Nanobody substitutions against the minor tail protein

The target is the minor tail protein, or possibly one domain of it: MCWGRLGAGAGGWTPYTPTFTASGGGAALGNGLMDAEYTLNGDECHLRISFVAGSSTTFGTGGLRWGLPFTAAALPHASMFWAGSAMCSDTGLAYYPGMCRITGGVGYLVGISTTTAAGSTPTEWRPATPFTWATGDYASFGITYRIA

The starting nanobody, numbered sequentially like the target, is: QVQLVESGGGLVQPGGSLRLSCAASGSDVNFEFMGWYRQAPGKQRELVAHISRQGLAVYADSVKGRFTISRDNAKNTVYLQMNSLKPEDTAVYYCNEVDFFSLDFDNPVINPEASWGQGTQVTVSS

Modelled complex:
Amino acid sequence: MCWGRLGAGAGGWTPYTPTFTASGGGAALGNGLMDAEYTLNGDECHLRISFVAGSSTTFGTGGLRWGLPFTAAALPHASMFWAGSAMCSDTGLAYYPGMCRITGGVGYLVGISTTTAAGSTPTEWRPATPFTWATGDYASFGITYRIA
Amino acid sequence: QVQLVESGGGLVQPGGSLRLSCAASGSDVNFEFMGWYRQAPGKQRELVAHISRQGLAVYADSVKGRFTISRDNAKNTVYLQMNSLKPEDTAVYYCNEVDFFSLDFDNPVINPEASWGQGTQVTVSS
């Protein structure tokens, strides 16, 4: 370990491997790439995730989910969430800027597009939304949340 | 594929009660939000209640105080206790996951990937 990493401050960044799942099951990273890290300031978690689909990545059915390093704290209403930034790409074709969210008490985050390949209403990322996910497609997330 | 099986419907007099059940089959199924929808003849399907994995329930104004939603996460089963039933509650009732953008009831989002069960008929008549 180099001195620069140890000397970066008390709360340096810790790598971890998010799970990749779908709410209806059947998602698996396969040979895809996952690069993620977090840092803590007390119970405040700052998180970055990068994901690239591989040739054996499967997307399953339902909402796509990227696992958190720690379960999020409970929130008092079902509609409340921590908001973050996200972007995904239908590689070689288009970029889809958006958001991510973490609702209370869950162990994952969800991507949200403001537009889709079909154009219209904001939606959560699913196997065919904002585009049909395939090999080489990617996503990046940045968010801060409180841990349980 | 997720399969949804609704049950517990029937014919009941106004003021009566019914308890609906819905099982989501598939060992990997893990819906964040579960909900009950209903569809009367000639009308669009509407969300009447939803519940988070934490057990936080929210209701449409038309059923608030009369219906109670609950879930058993271990069984991937959601329930709807319907009390003080009215003729306007007559519909086929369906369960499904609830899109995050539909949680406020005023913003229906159609998910083309959604898979629906057959539903269970509730009829409220004298």

Every structure here is a prediction, and every binding outcome is computed from those structures rather than measured.

The first candidate changes Gln54 to Glu in the binder's CDR2, where the glutamine rests against target Gly104 and hydrogen bonds to the backbone of Gly105. The substitution is computed to be strongly unfavorable. No reliable binding pose emerges. Glutamate has much the same shape but cannot donate a hydrogen bond, and its charge may sit poorly beside backbone carbonyls.

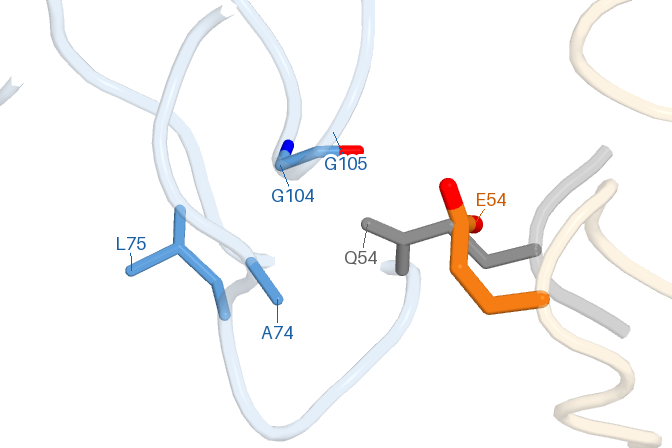
Gln54 to Glu is shown near target Ala74, Leu75, Gly104 and Gly105, with the old side chain gray, the new one orange and target residues blue. Only one of the repeated predictions is pictured each time, with dashes for its possible hydrogen bonds; the text follows the consensus of the predictions, so the two can differ.

In CDR3, Phe101 lies against target Ile112, Pro122, Thr123 and Glu124, and the next candidate changes it to Met. Computed binding goes down sharply, and the complex no longer has a convincing pose. Methionine is hydrophobic too, but a flexible chain probably cannot replace the broad, rigid face of the ring.

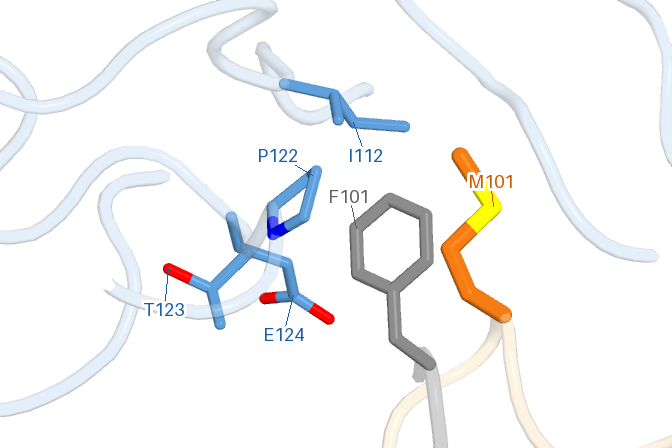
Phe101 to Met is shown with target Ile112, Pro122, Thr123 and Glu124.

Asp28 to Gly, Leu56 to Ile and Asn111 to Asp come together. In the parent, CDR1 residue Asp28 grazes the target loop from Ser23 to Gly26, Leu56 in CDR2 packs against target His77 and Ala78, and Asn111 in CDR3 leans on target Arg126. The combination is predicted to strengthen binding and becomes the parent.

Asp111 adds a salt bridge to Arg126, Ile56 settles against Pro76 and His77, and Gly28 still only brushes the target, while neighboring Val29 now packs against target Gly24. Charge pairing, a better hydrophobic fit and a more pliable CDR1 are all plausible contributors, and their shares cannot be separated.

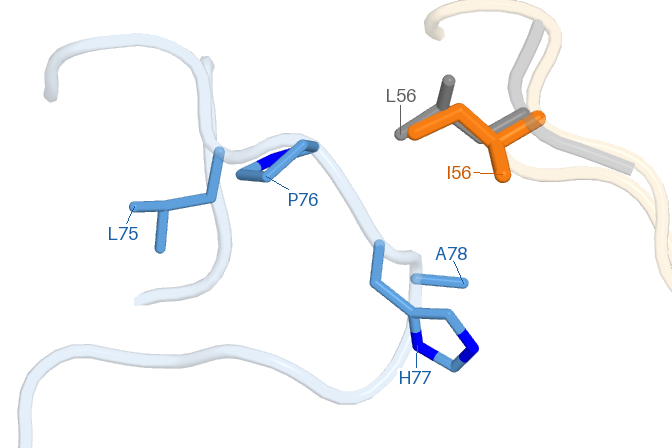
Leu56 to Ile is shown with target Leu75, Pro76, His77 and Ala78.

Val29 to Thr alters the binder residue that has just come to rest on target Gly24. Predicted binding weakens greatly, with no dependable pose. Threonine is nearly the same size, so the likely cost is a hydroxyl in place of a methyl at a site that suits a nonpolar group.

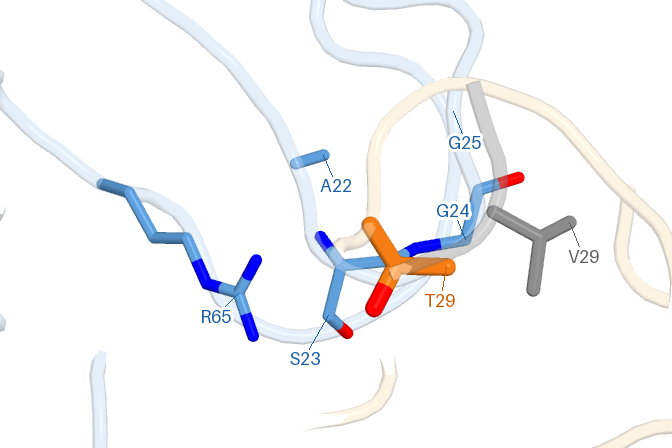
Val29 to Thr, overlaid on the earlier design's pose, is shown with target Ala22 to Gly25 and Arg65.

Another candidate changes Gln54 to Lys. In this parent the glutamine fits against target Ala74, Gly104 and Gly105. The result is computed to be highly unfavorable, and the nanobody cannot be placed with confidence. Since both charges fare badly here, this backbone-lined site seems to prefer a neutral amide.

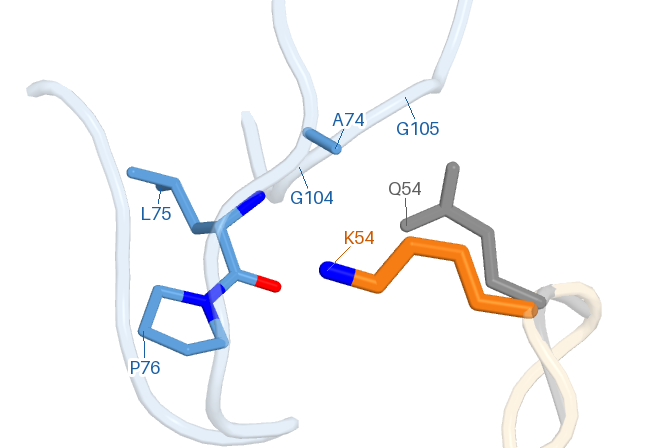
Gln54 to Lys, overlaid on the earlier design's pose, is shown with target Ala74, Leu75, Pro76, Gly104 and Gly105.

Glu97 to Asn replaces a CDR3 residue that hydrogen bonds to target Ser23. Computed binding falls steeply, leaving no trustworthy pose. Asparagine can form hydrogen bonds but is shorter and uncharged. It may fail to reach the serine, and it gives up a negative charge near target Arg126, which Glu97 pairs with in the starting design.

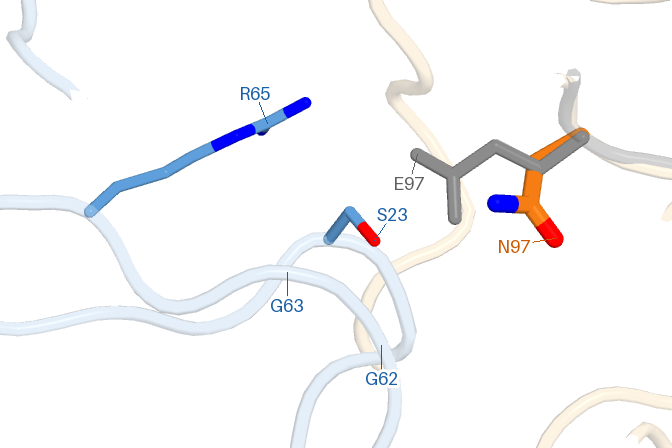
Glu97 to Asn, overlaid on the earlier design's pose, is shown with target Ser23, Gly62, Gly63 and Arg65.

The next candidate combines Val29 to Tyr, Gln54 to Tyr and Phe101 to Trp. The parent residues contact, respectively, target Gly24, the Ala74, Gly104 and Gly105 cluster, and the Ile112 and Pro122 to Glu124 patch. Together the substitutions are predicted to weaken binding severely, and no clear pose remains. Each adds bulk at an existing contact, so crowding is a reasonable guess, although no single one can be blamed.

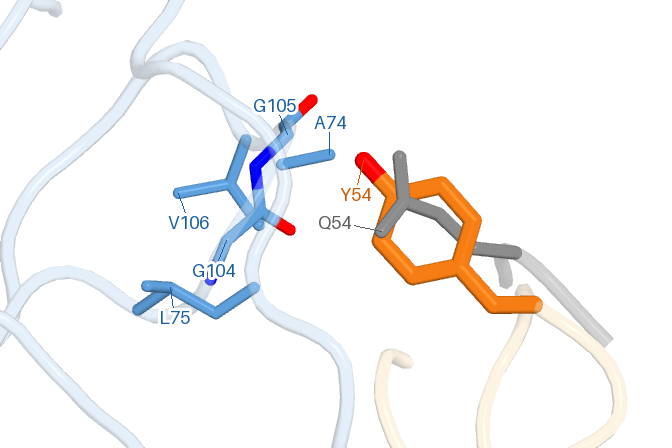
Gln54 to Tyr is shown with target Ala74, Leu75, Gly104, Gly105 and Val106.

Ile56, which packs against target Pro76 and His77, changes to Thr. This is computed to be unfavorable, though less so than the preceding losses. Thr56 contacts Ala78 instead, and framework residue Val2 loses its packing on target Gly24. The smaller, more polar side chain probably covers the proline and histidine poorly, and the distant loss suggests that the nanobody shifts.

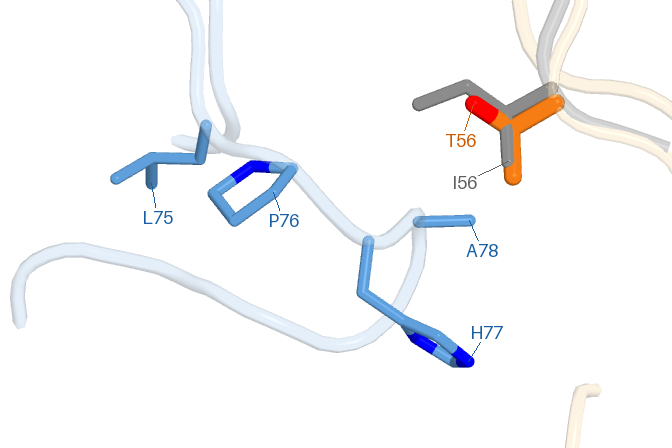
Ile56 to Thr is shown with target Leu75, Pro76, His77 and Ala78.

Asn30 to Thr in CDR1 is paired with Phe100 to Leu and Leu103 to Ser in CDR3. Asn30 makes hydrogen bonds involving backbone atoms with target Ser23 and Arg65. Phe100 packs against target Ser79, Phe81, Arg101, Thr103 and Glu124, while Leu103 only skims Ala78 and Ser79. Computed binding drops by a wide margin, and the pose becomes uncertain. Losing the well-surrounded ring is a natural suspect, but the other substitutions may contribute.

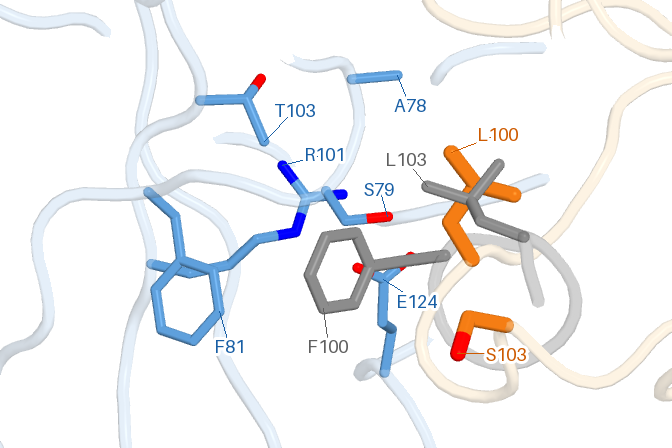
Phe100 to Leu and Leu103 to Ser, overlaid on the earlier design's pose, are shown with target Ala78, Ser79, Phe81, Arg101, Thr103 and Glu124.

Val29 to Ala, Glu97 to Leu and Asp99 to Asn make up the following candidate. Val29 touches target Gly24 and Glu97 bonds to Ser23, while Asp99 in CDR3 forms a salt bridge with target Arg126 despite lying near the like-charged Glu124. The set is computed to be very unfavorable and yields no credible pose. Any relief of repulsion from Glu124 is apparently outweighed by giving up some combination of the salt bridge, the hydrogen bond and the valine's packing.

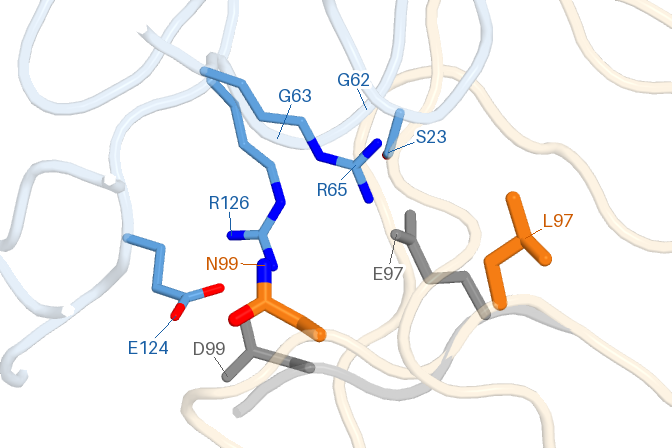
Asp99 to Asn and Glu97 to Leu, overlaid on the earlier design's pose, are shown with target Ser23, Gly62, Gly63, Arg65, Glu124 and Arg126.

Asn30 to Asp is tested alone, at the binder position that bonds backbone to backbone with target Ser23 and also hydrogen bonds to Arg65. Computed binding goes up, and this candidate becomes the parent. Asp30 keeps those bonds and adds a salt bridge with Arg65. The gain most likely comes from placing a negative charge beside the arginine with almost no change of shape.

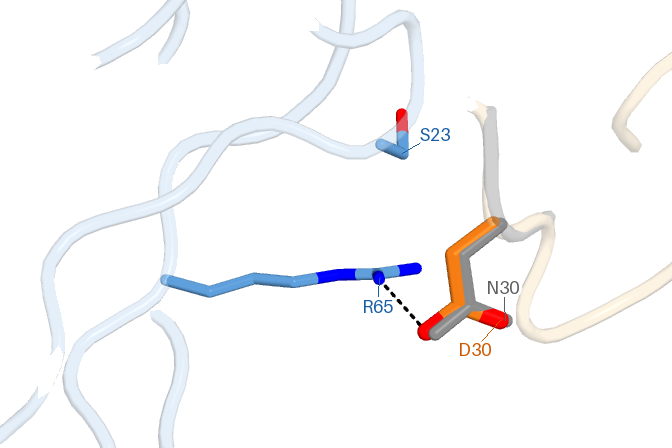
Asn30 to Asp is shown with target Ser23 and Arg65.

Phe100 to Val changes the side chain that now lies among target Phe81, Arg101, Thr103 and Glu124. The substitution is predicted to weaken binding substantially. Val100 makes only glancing contact with Phe81. Binder Glu32 trades its packing on target Val106 and Tyr108 for Thr103, and Ile56 loses target His77. The ring appears both to fill its own site and to keep the other loops seated.

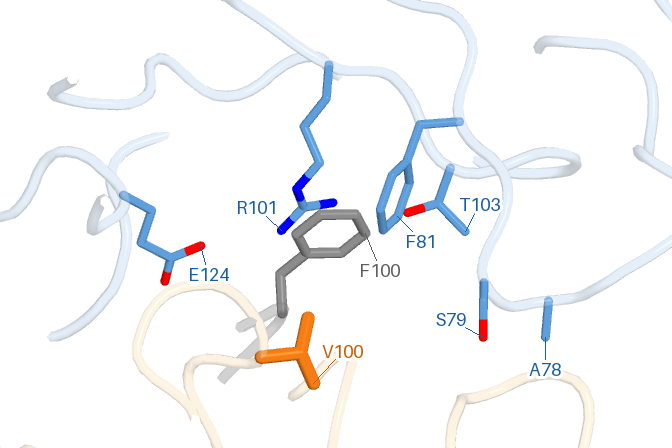
Phe100 to Val is shown with target Ala78, Ser79, Phe81, Arg101, Thr103 and Glu124.

Phe100 to Ala starts from the same parent and the same ring contacts. The computed effect is again strongly unfavorable. Ala100 hardly reaches target Arg101 and Glu124, and Glu32 and Ile56 change as they do with valine. Binder Gln54 gains contact with target Ala78 and Asp99 gains a hydrogen bond to the Glu124 backbone, but these evidently do not make up for the missing ring.

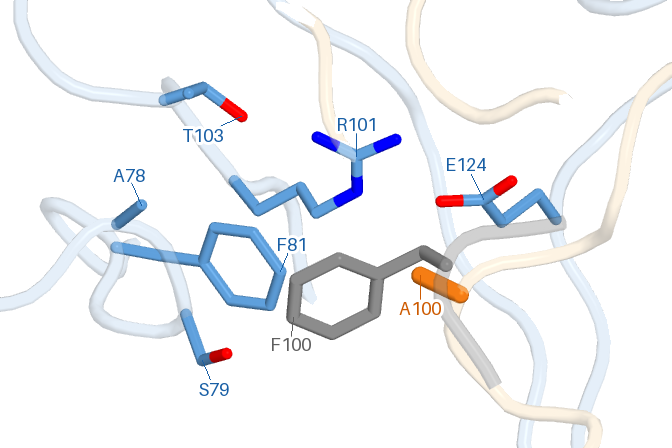
Phe100 to Ala is shown with target Ala78, Ser79, Phe81, Arg101, Thr103 and Glu124.

Within CDR1, a candidate changes Ser27 to Leu, Asp30 to Glu and Phe33 to Leu. Ser27 lightly touches target Gly24 to Gly26, Asp30 engages Ser23 and Arg65, and Phe33 grazes Ala78, Arg101 and Thr103. Computed binding goes down markedly.

Glu30 retains the hydrogen bonds and salt bridge, Leu27 remains peripheral, and Leu33 has no lasting target contact. Elsewhere, Val2 loses target Gly24 and Glu32 loses its packing on Val106 and Tyr108. The small changes at the substituted positions do not explain so large a drop. A reshaped CDR1 might, but the responsible substitution is unknown.

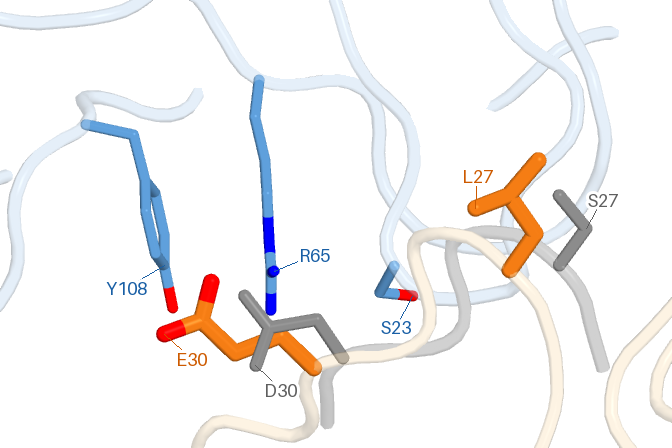
Asp30 to Glu and Ser27 to Leu are shown with target Ser23, Arg65 and Tyr108.

Gly28 to Asp and Asp30 to Asn, both returns to starting residues, are combined with Gln54 to Lys. Gly28 brushes target Ala22 to Gly25, and Asp30 holds Ser23 and Arg65. Gln54 packs against target Ala74, Gly104 and Gly105 and hydrogen bonds to the backbones of Leu75 and Gly104. The candidate is predicted to weaken binding greatly and has no well-defined pose. This agrees with the single substitutions, in which lysine at 54 does badly and Asn30 trails Asp30. The part played by Asp28 is unresolved.

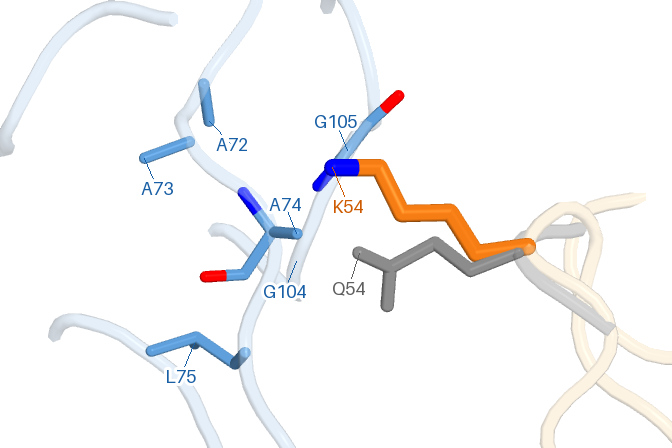
Gln54 to Lys, overlaid on the earlier design's pose, is shown with target Ala72 to Leu75, Gly104 and Gly105.

Phe101 to Ile revisits the binder's contact with target Ile112, Pro122, Thr123 and Glu124. The substitution is computed to be unfavorable, and the parent stays. Ile101 packs only against Thr123. As with methionine, hydrophobicity alone seems insufficient, probably because it takes a flat ring to span this patch.

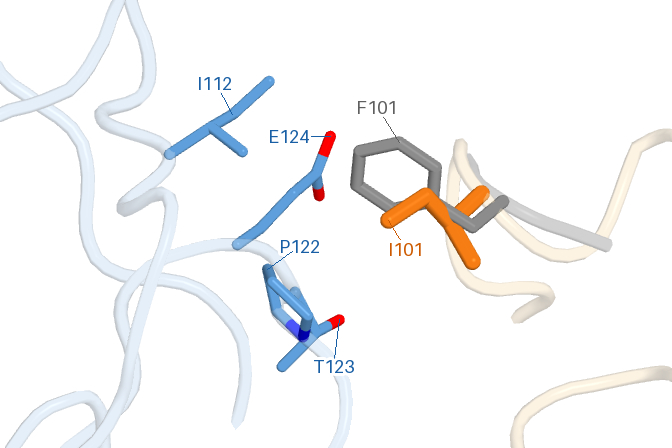
Phe101 to Ile is shown with target Ile112, Pro122, Thr123 and Glu124.

The best design overall carries Asp28 to Gly, Asn30 to Asp, Leu56 to Ile and Asn111 to Asp. Its modelled interface is confident, and its predicted binding is much stronger than that of the starting nanobody.

Its sequence is: QVQLVESGGGLVQPGGSLRLSCAASGSGVDFEFMGWYRQAPGKQRELVAHISRQGIAVYADSVKGRFTISRDNAKNTVYLQMNSLKPEDTAVYYCNEVDFFSLDFDNPVIDPEASWGQGTQVTVSS

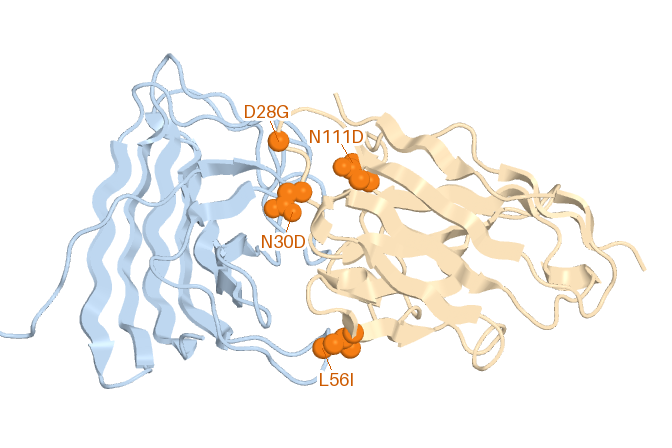
The whole final complex is shown with the target pale blue, the binder pale orange and the side chains that differ from the start as orange spheres.

Against this target, the predictions favor phenylalanine at binder positions 100 and 101, the first beside target Phe81 and Arg101 and the second across Ile112 and Pro122 to Glu124. They favor a neutral glutamine at 54 against the backbone around target Gly104, and nonpolar side chains at 29 and 56, with valine on Gly24 and isoleucine on Pro76 to Ala78.

They also favor acidic residues facing the target's arginines and hydroxyls. Asp30 with Arg65 is the clearest case, supported by a substitution of its own, and Glu97 at Ser23 is worth keeping. Asp99 pairs with Arg126 but is only changed in combination, while Glu32, which pairs with Arg101 and bonds to Thr103 and Tyr108, is never varied. Gly28 and Asp111 have support only as part of a group, and the Asp111 salt bridge is not among the final design's contacts.

The predictions argue against nonaromatic replacements for Phe100 or Phe101, either charge at 54, threonine at 29 or 56, and a shorter, neutral residue at 97. They also caution against adding bulk at several contacts at once.